# Substitutions in a helical minibinder against an SRPBCC family protein

The target was a bacterial SRPBCC family protein. Its site spanned a helical surface and a set of strands with adjoining loops, and was faced by the first and second helices of a 90-residue minibinder.

Target sequence: MQIQTKSQVIVKARIETVFDVSTDSQNLPKFFTGYQGIPSIVSAKNIDGLPLHEGSIRIVDNSDGSSIEEVIVSLKRPKMQQYELVKGFKPPFSWLVRTASGQWLYETIDTETKVTWSFDFEIPNIFAYMIFRLAVRRSFQQAQDICLRNLKEYIENRRE

Starting binder sequence: SLALKEARAHYEQVQDGIAQDKAQAKFLKGELQKVKDAGKGGSFSGKFLEKTIREVEKNIAQLEAQLPKKKARVEKLEKEVAAERAAANQ

Here is the predicted structure of the unmutated complex.
Amino acid sequence: MQIQTKSQVIVKARIETVFDVSTDSQNLPKFFTGYQGIPSIVSAKNIDGLPLHEGSIRIVDNSDGSSIEEVIVSLKRPKMQQYELVKGFKPPFSWLVRTASGQWLYETIDTETKVTWSFDFEIPNIFAYMIFRLAVRRSFQQAQDICLRNLKEYIENRRE
Amino acid sequence: SLALKEARAHYEQVQDGIAQDKAQAKFLKGELQKVKDAGKGGSFSGKFLEKTIREVEKNIAQLEAQLPKKKARVEKLEKEVAAERAAANQ
């Protein structure tokens, strides 16, 4: 079973700028600040120390002490980033979700950029689905909305 | 106009959320019917399914209540852009 969350924002910047800022792993703690039981990102880094590329492994350390390993499965600058969370889940999340994947889509609209960020959670059974739906989904959606708002504010308050 | 683009994006996001939740409610109701057909509607599983369906339907209602206001904002901004273009052509 799958549960999808989706968040959208319009950023007053060129698509390349939005893509590059949002795919710089060092920026993630500025944007993903958490919400009600969803931890913030404390640090994120690419294991090889290089800019993100297809096959990159990103280590995400969260405020709850978890460390998530993410694999970049597709990166098509400036239009798309797709990644999978492959390990590092802590209970109770590890009991509710078999795998998770995230996708960022970037689209030019006139002189602005529309960002669509979706997560797909693979849920192992109907009971885990009901628990995730009742206890987690709404908070995760809010954490995504806050993240995209922080991204928008960060970019729009910069020169360029 | 940036305001119009933002208003349209917000309206579309609510519409997508309603469609997704309606599909999930339909699925859960099918599962609940299977439990009831097995004579287990009063079981923990049956009650848990009912609670989850109520939460999904509550979320649908909340989103549907937002639609008229978001649609009205889009329409208002569309009229303002059209008026600006008409004035610019005079």

All structures and binding outcomes here were predicted computationally, and none was measured. Each round modified the current lead, initially the starting binder, and was judged against it.

## Round 1: Q24R

The binder bearing Q24R was predicted to fall far short of the current lead. Gln24, on the binder's first helix, had hydrogen-bonded to target Tyr129 and Arg133 while resting against the tyrosine. The variant could not be placed reliably, but a longer, positive side chain beside Arg133 plausibly introduced repulsion. Gln24 stayed.

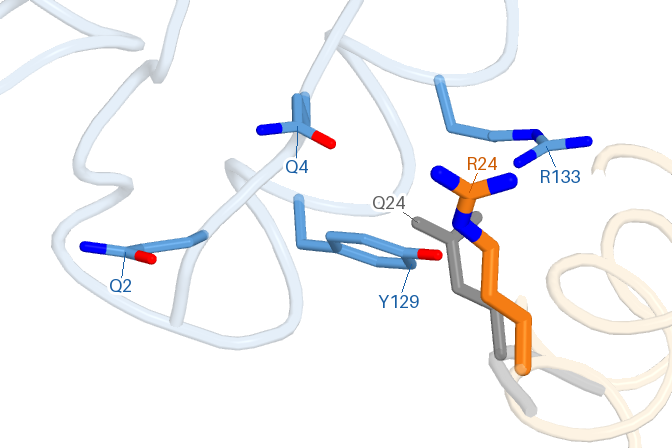
Q24R overlaid on the earlier pose, with the old side chain gray, the new one orange, and target Gln2, Gln4, Tyr129 and Arg133 blue. Dashes in these pictures mark polar contacts in a single prediction; some don't hold up in repeat predictions, and the text doesn't count them.

## Round 2: D16E

With D16E, predicted binding held steady. Asp16, on the binder's first helix, had only grazed target Lys6, and the longer glutamate found no consistent partner. Elsewhere, binder Leu2 lost its packing against target Ile10 and Glu112, as did binder Lys5 against target Ile109. Those losses carried no evident cost, and the lead remained unchanged.

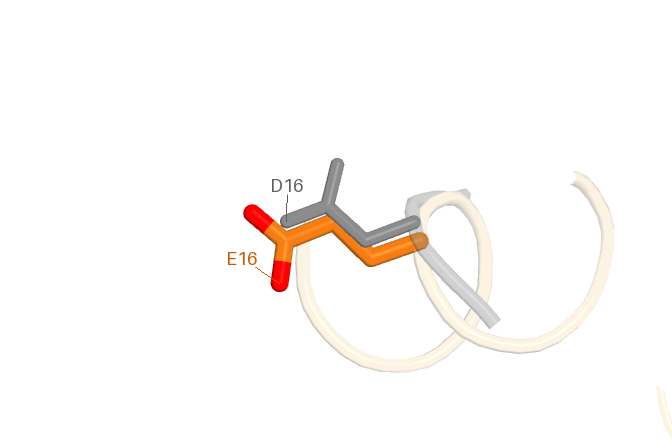
D16E with the old binder overlaid on the new pose and no target residue near enough to draw.

## Round 3: L28F

L28F was tried, and modelled binding dropped. Leu28, on the binder's first helix, had lain against target Tyr129. Phenylalanine can pair well with tyrosine, yet this variant had no dependable binding geometry. Its rigid ring perhaps suited the space less well than leucine, which was retained.

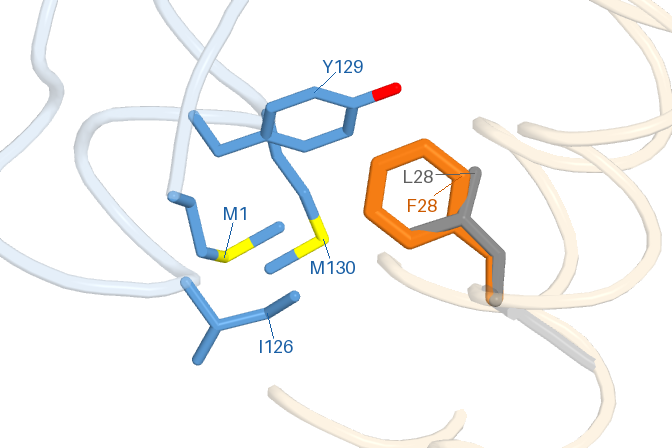
L28F overlaid on the earlier pose, near target Met1, Ile126, Tyr129 and Met130.

## Round 4: L28I

The binder bearing L28I greatly underperformed the current lead in the prediction. Isoleucine matches leucine in size but branches nearer the backbone and favors helices less. No trustworthy complex emerged, although the result suggested that packing against target Tyr129 depended on shape as well as hydrophobicity. Leu28 again stayed.

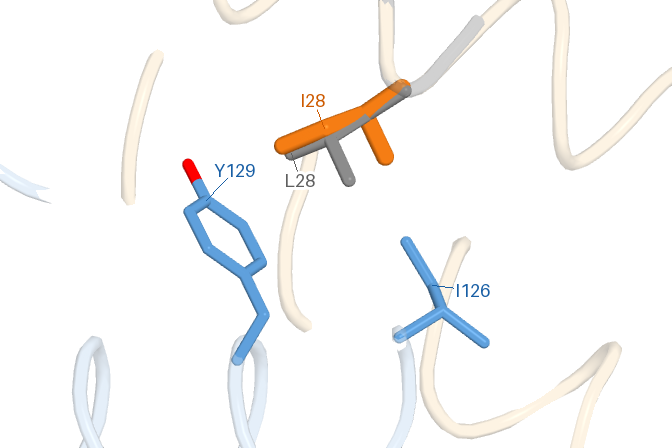
L28I overlaid on the earlier pose, beside target Ile126 and Tyr129.

## Round 5: E6Y/F27V

With E6Y/F27V, computed binding weakened sharply. On the binder's first helix, Glu6 had contacted target Ile10, and Phe27 had covered target Met1 and Ile126. Tyrosine removed a charge and added bulk, while valine offered less reach than phenylalanine. The variant's placement was uncertain and either change could have been responsible, so neither was carried forward.

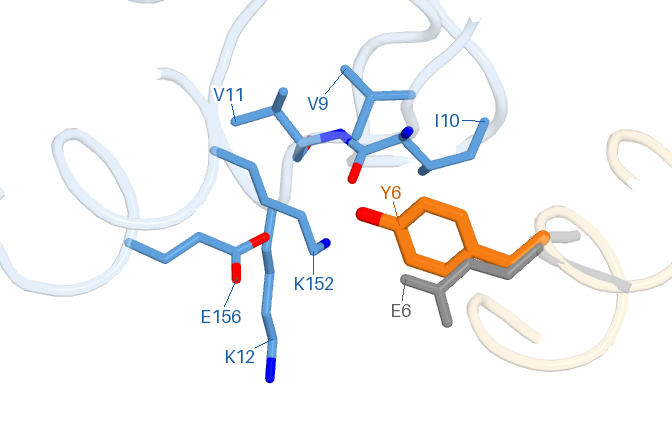
E6Y overlaid on the earlier pose, among target residues including Ile10, Lys12 and Lys152.

## Round 6: E55M

When E55M was tried, predicted binding fell steeply. Glu55, on the binder's second helix, had leaned on target Leu134. Methionine would seem a reasonable neighbor for leucine, so that contact did not explain the result, and there was no reliable new arrangement to inspect. Losing a negative charge near target Arg138 may have mattered. Glu55 was kept.

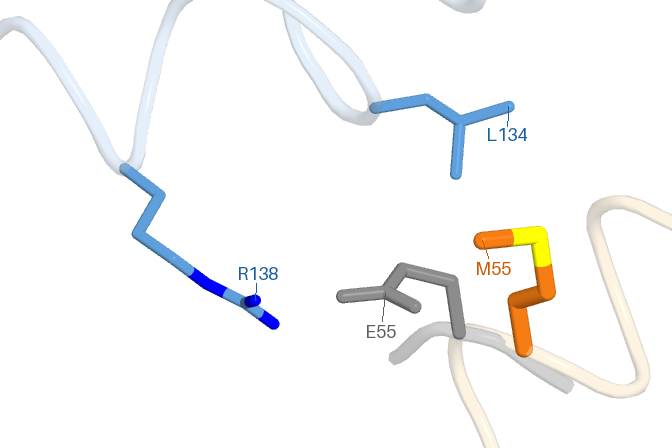
E55M with target Leu134 and Arg138.

## Round 7: K5G

The binder bearing K5G was predicted to underperform the current lead. Lys5, early in the binder's first helix, had packed against target Ile109 and formed a salt bridge with target Asp110. The variant's position was poorly defined. Glycine offers no side chain for packing and probably also loosened the helix, and it was not adopted.

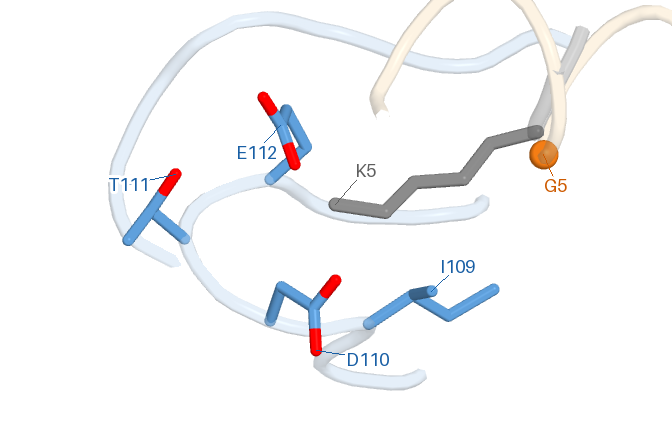
K5G overlaid on the earlier pose, beside target Ile109, Asp110, Thr111 and Glu112.

## Round 8: V56D

With V56D, modelled binding stayed about level. Val56, on the binder's second helix, had rested on target Arg133, and aspartate turned that contact into a salt bridge. Among other shifts, binder Asp21 gained a bridge to target Arg137, while binder Gln24 lost its hydrogen bond to target Tyr129. Gains and losses apparently balanced, and the lead kept valine.

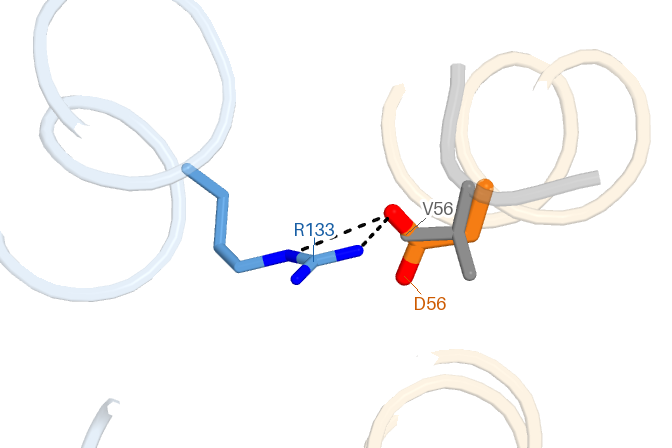
V56D beside target Arg133.

## Round 9: S45K

S45K was tried, and computed binding rose. Ser45, on the binder's second helix, had touched target Phe127, and lysine preserved that contact, its long aliphatic stem perhaps covering the ring better. Binder Phe44 also came onto Phe127 and binder Asp21 paired with target Arg137, although binder Leu2 left target Ile10. This variant became the current lead.

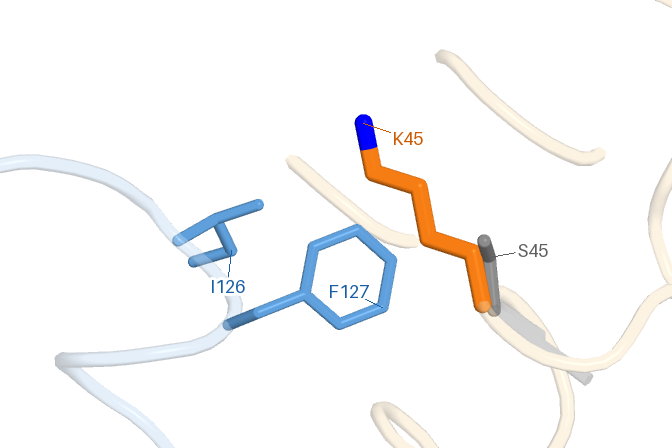
S45K with target Ile126 and Phe127.

## Round 10: Q13S/F48Y

The binder bearing Q13S/F48Y trailed the current lead by a wide margin in the prediction. Binder Gln13, on the first helix, had only brushed the target around Lys6 and Gln8. Binder Phe48, on the second, had nestled among target Phe127, Met130, Ile131 and Leu134. Burying a hydroxyl there would probably be costly, but the complex was not modelled with confidence and the two effects could not be separated. Both substitutions were dropped.

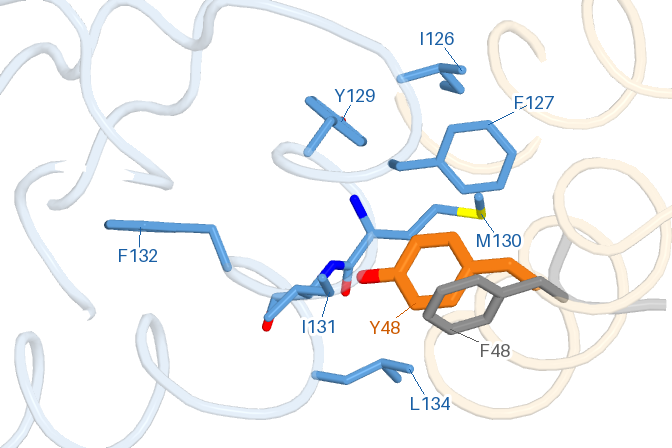
F48Y overlaid on the earlier pose, among target residues including Phe127, Met130, Ile131 and Leu134.

## Round 11: K45N/F48K

With K45N/F48K, predicted binding weakened greatly. Both positions on the binder's second helix had contacted target Phe127, and the variant found no convincing placement. Asparagine shortened one side chain, while lysine put a charge where Phe48 had met the hydrophobic patch. Either could have spoiled the packing, and the lead retained Lys45 and Phe48.

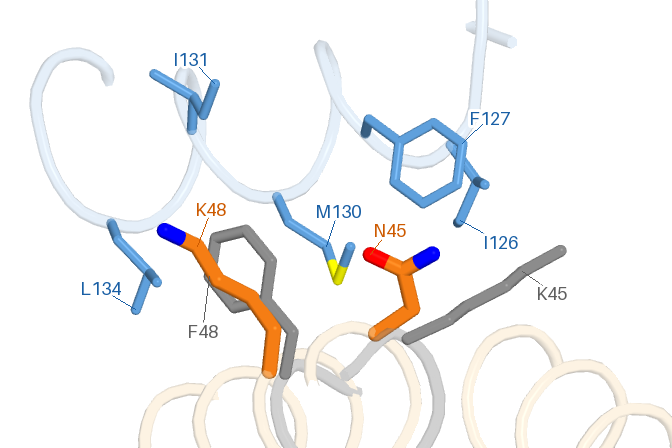
K45N/F48K with target Ile126, Phe127, Met130, Ile131 and Leu134.

## Round 12: N59E

When N59E was tried, modelled binding rose sharply. Asn59, on the binder's second helix, had scarcely reached target Arg133 and Arg137. Glutamate formed salt bridges with both and with target Arg138, while binder Leu2 regained target Ile10. The added length and negative charge likely suited this arginine cluster. N59E joined S45K in the current lead.

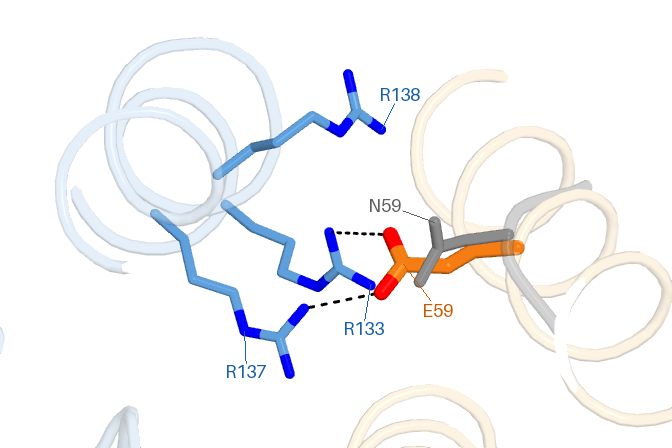
N59E with target Arg133, Arg137 and Arg138.

## Round 13: Q13L/F48E

The binder bearing Q13L/F48E was predicted to bind less well than the current lead. Leu13 packed against target Lys6 and Gln8, which glutamine had merely skimmed. Binder Glu48, however, kept only target Met130, giving up Phe127, Ile131 and Leu134. That lost hydrophobic packing may have outweighed any gain on the strands, though neither substitution was tested alone. Neither was kept.

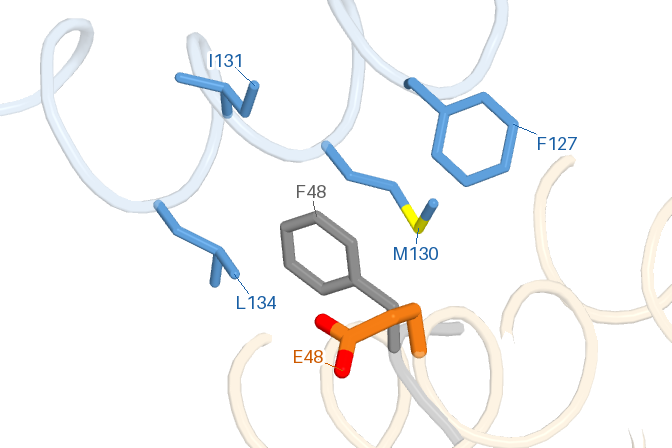
F48E with target Phe127, Met130, Ile131 and Leu134.

## Round 14: K5L/A9M

With K5L/A9M, computed binding improved. On the binder's first helix, Leu5 maintained packing against target Ile109 but gave up lysine's salt bridges to target Asp110 and Glu112. Binder Ala9 had hardly met target Gln8, whereas methionine extended across target Gln8, Val9, Ile10 and Lys114. Binder Gln20 also gained a hydrogen bond to the backbone of target Gln4. Broader coverage of the strands plausibly repaid the lost charge pairs, but the credit belonged to the substitutions jointly, and both entered the current lead.

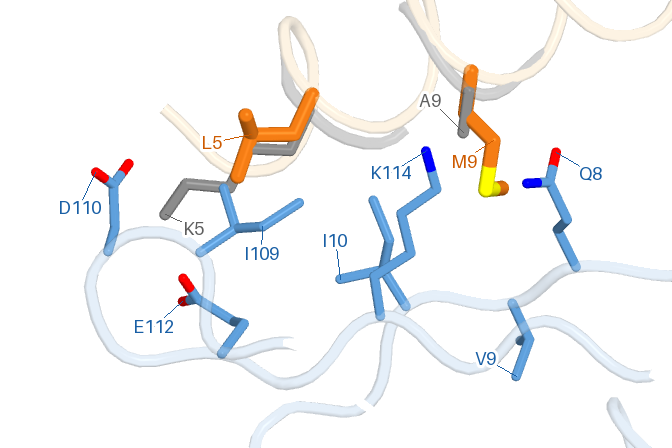
K5L/A9M with target Gln8, Val9, Ile10, Ile109, Asp110, Glu112 and Lys114.

## Round 15: L28W

L28W was tried, and predicted binding dropped. Tryptophan kept leucine's contact with target Tyr129 and added target Met1 and Ile126. At the other end of that helix, however, binder Leu2, Glu6 and Met9 lost their respective contacts with target Lys12, Lys152 and Val9. The bulky ring may have shifted the helix, gaining local packing at the expense of distant contacts. Leu28 remained.

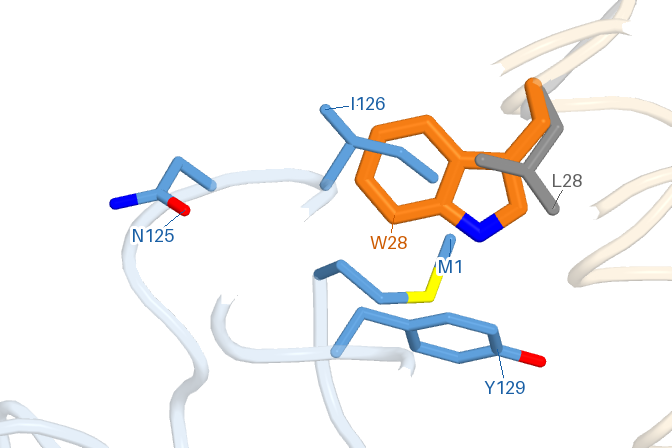
L28W with the old binder overlaid on the new pose, near target Met1, Asn125, Ile126 and Tyr129.

## The design carrying K5L/A9M/S45K/N59E

The best design of the series carried K5L/A9M/S45K/N59E and was predicted to bind far better than the starting binder, with a confidently modelled interface.

Final binder sequence: SLALLEARMHYEQVQDGIAQDKAQAKFLKGELQKVKDAGKGGSFKGKFLEKTIREVEKEIAQLEAQLPKKKARVEKLEKEVAAERAAANQ

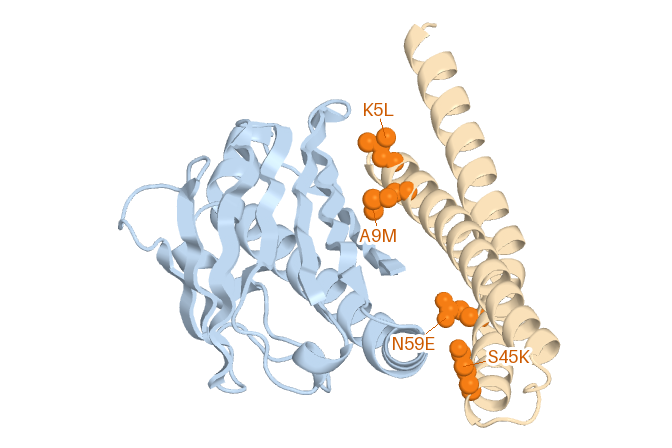
The whole complex, with the target pale blue, the binder pale orange and the K5L/A9M/S45K/N59E side chains as orange spheres.

## What the predictions favored

On the target's helical surface, the predictions favored nonpolar packing over the patch from Ile126 to Leu134. Binder Phe48 sat centrally, supported by Phe44, Lys45, Leu49 and Thr52, while binder Phe27 and Leu28 covered target Tyr129. Beside this patch, acidic and polar side chains suited the target's arginines: binder Asp21 and Glu59 paired with Arg133 and Arg137, and binder Gln24 hydrogen-bonded to Arg133. An added salt bridge did not always help, since aspartate at binder position 56 only matched valine.

Along the target's strands, the preferred combination was hydrophobic leucine and methionine at binder positions 5 and 9. Nearby, binder Glu6 paired with target Lys152.

The predictions argued against glycine at binder position 5, arginine at 24, methionine at 55, and aromatic residues or isoleucine at 28. Every variant with a more polar or charged residue at 48 also fared worse, as did the one with valine at 27, although each carried a second substitution. Phenylalanine remained the best-supported choice at both positions.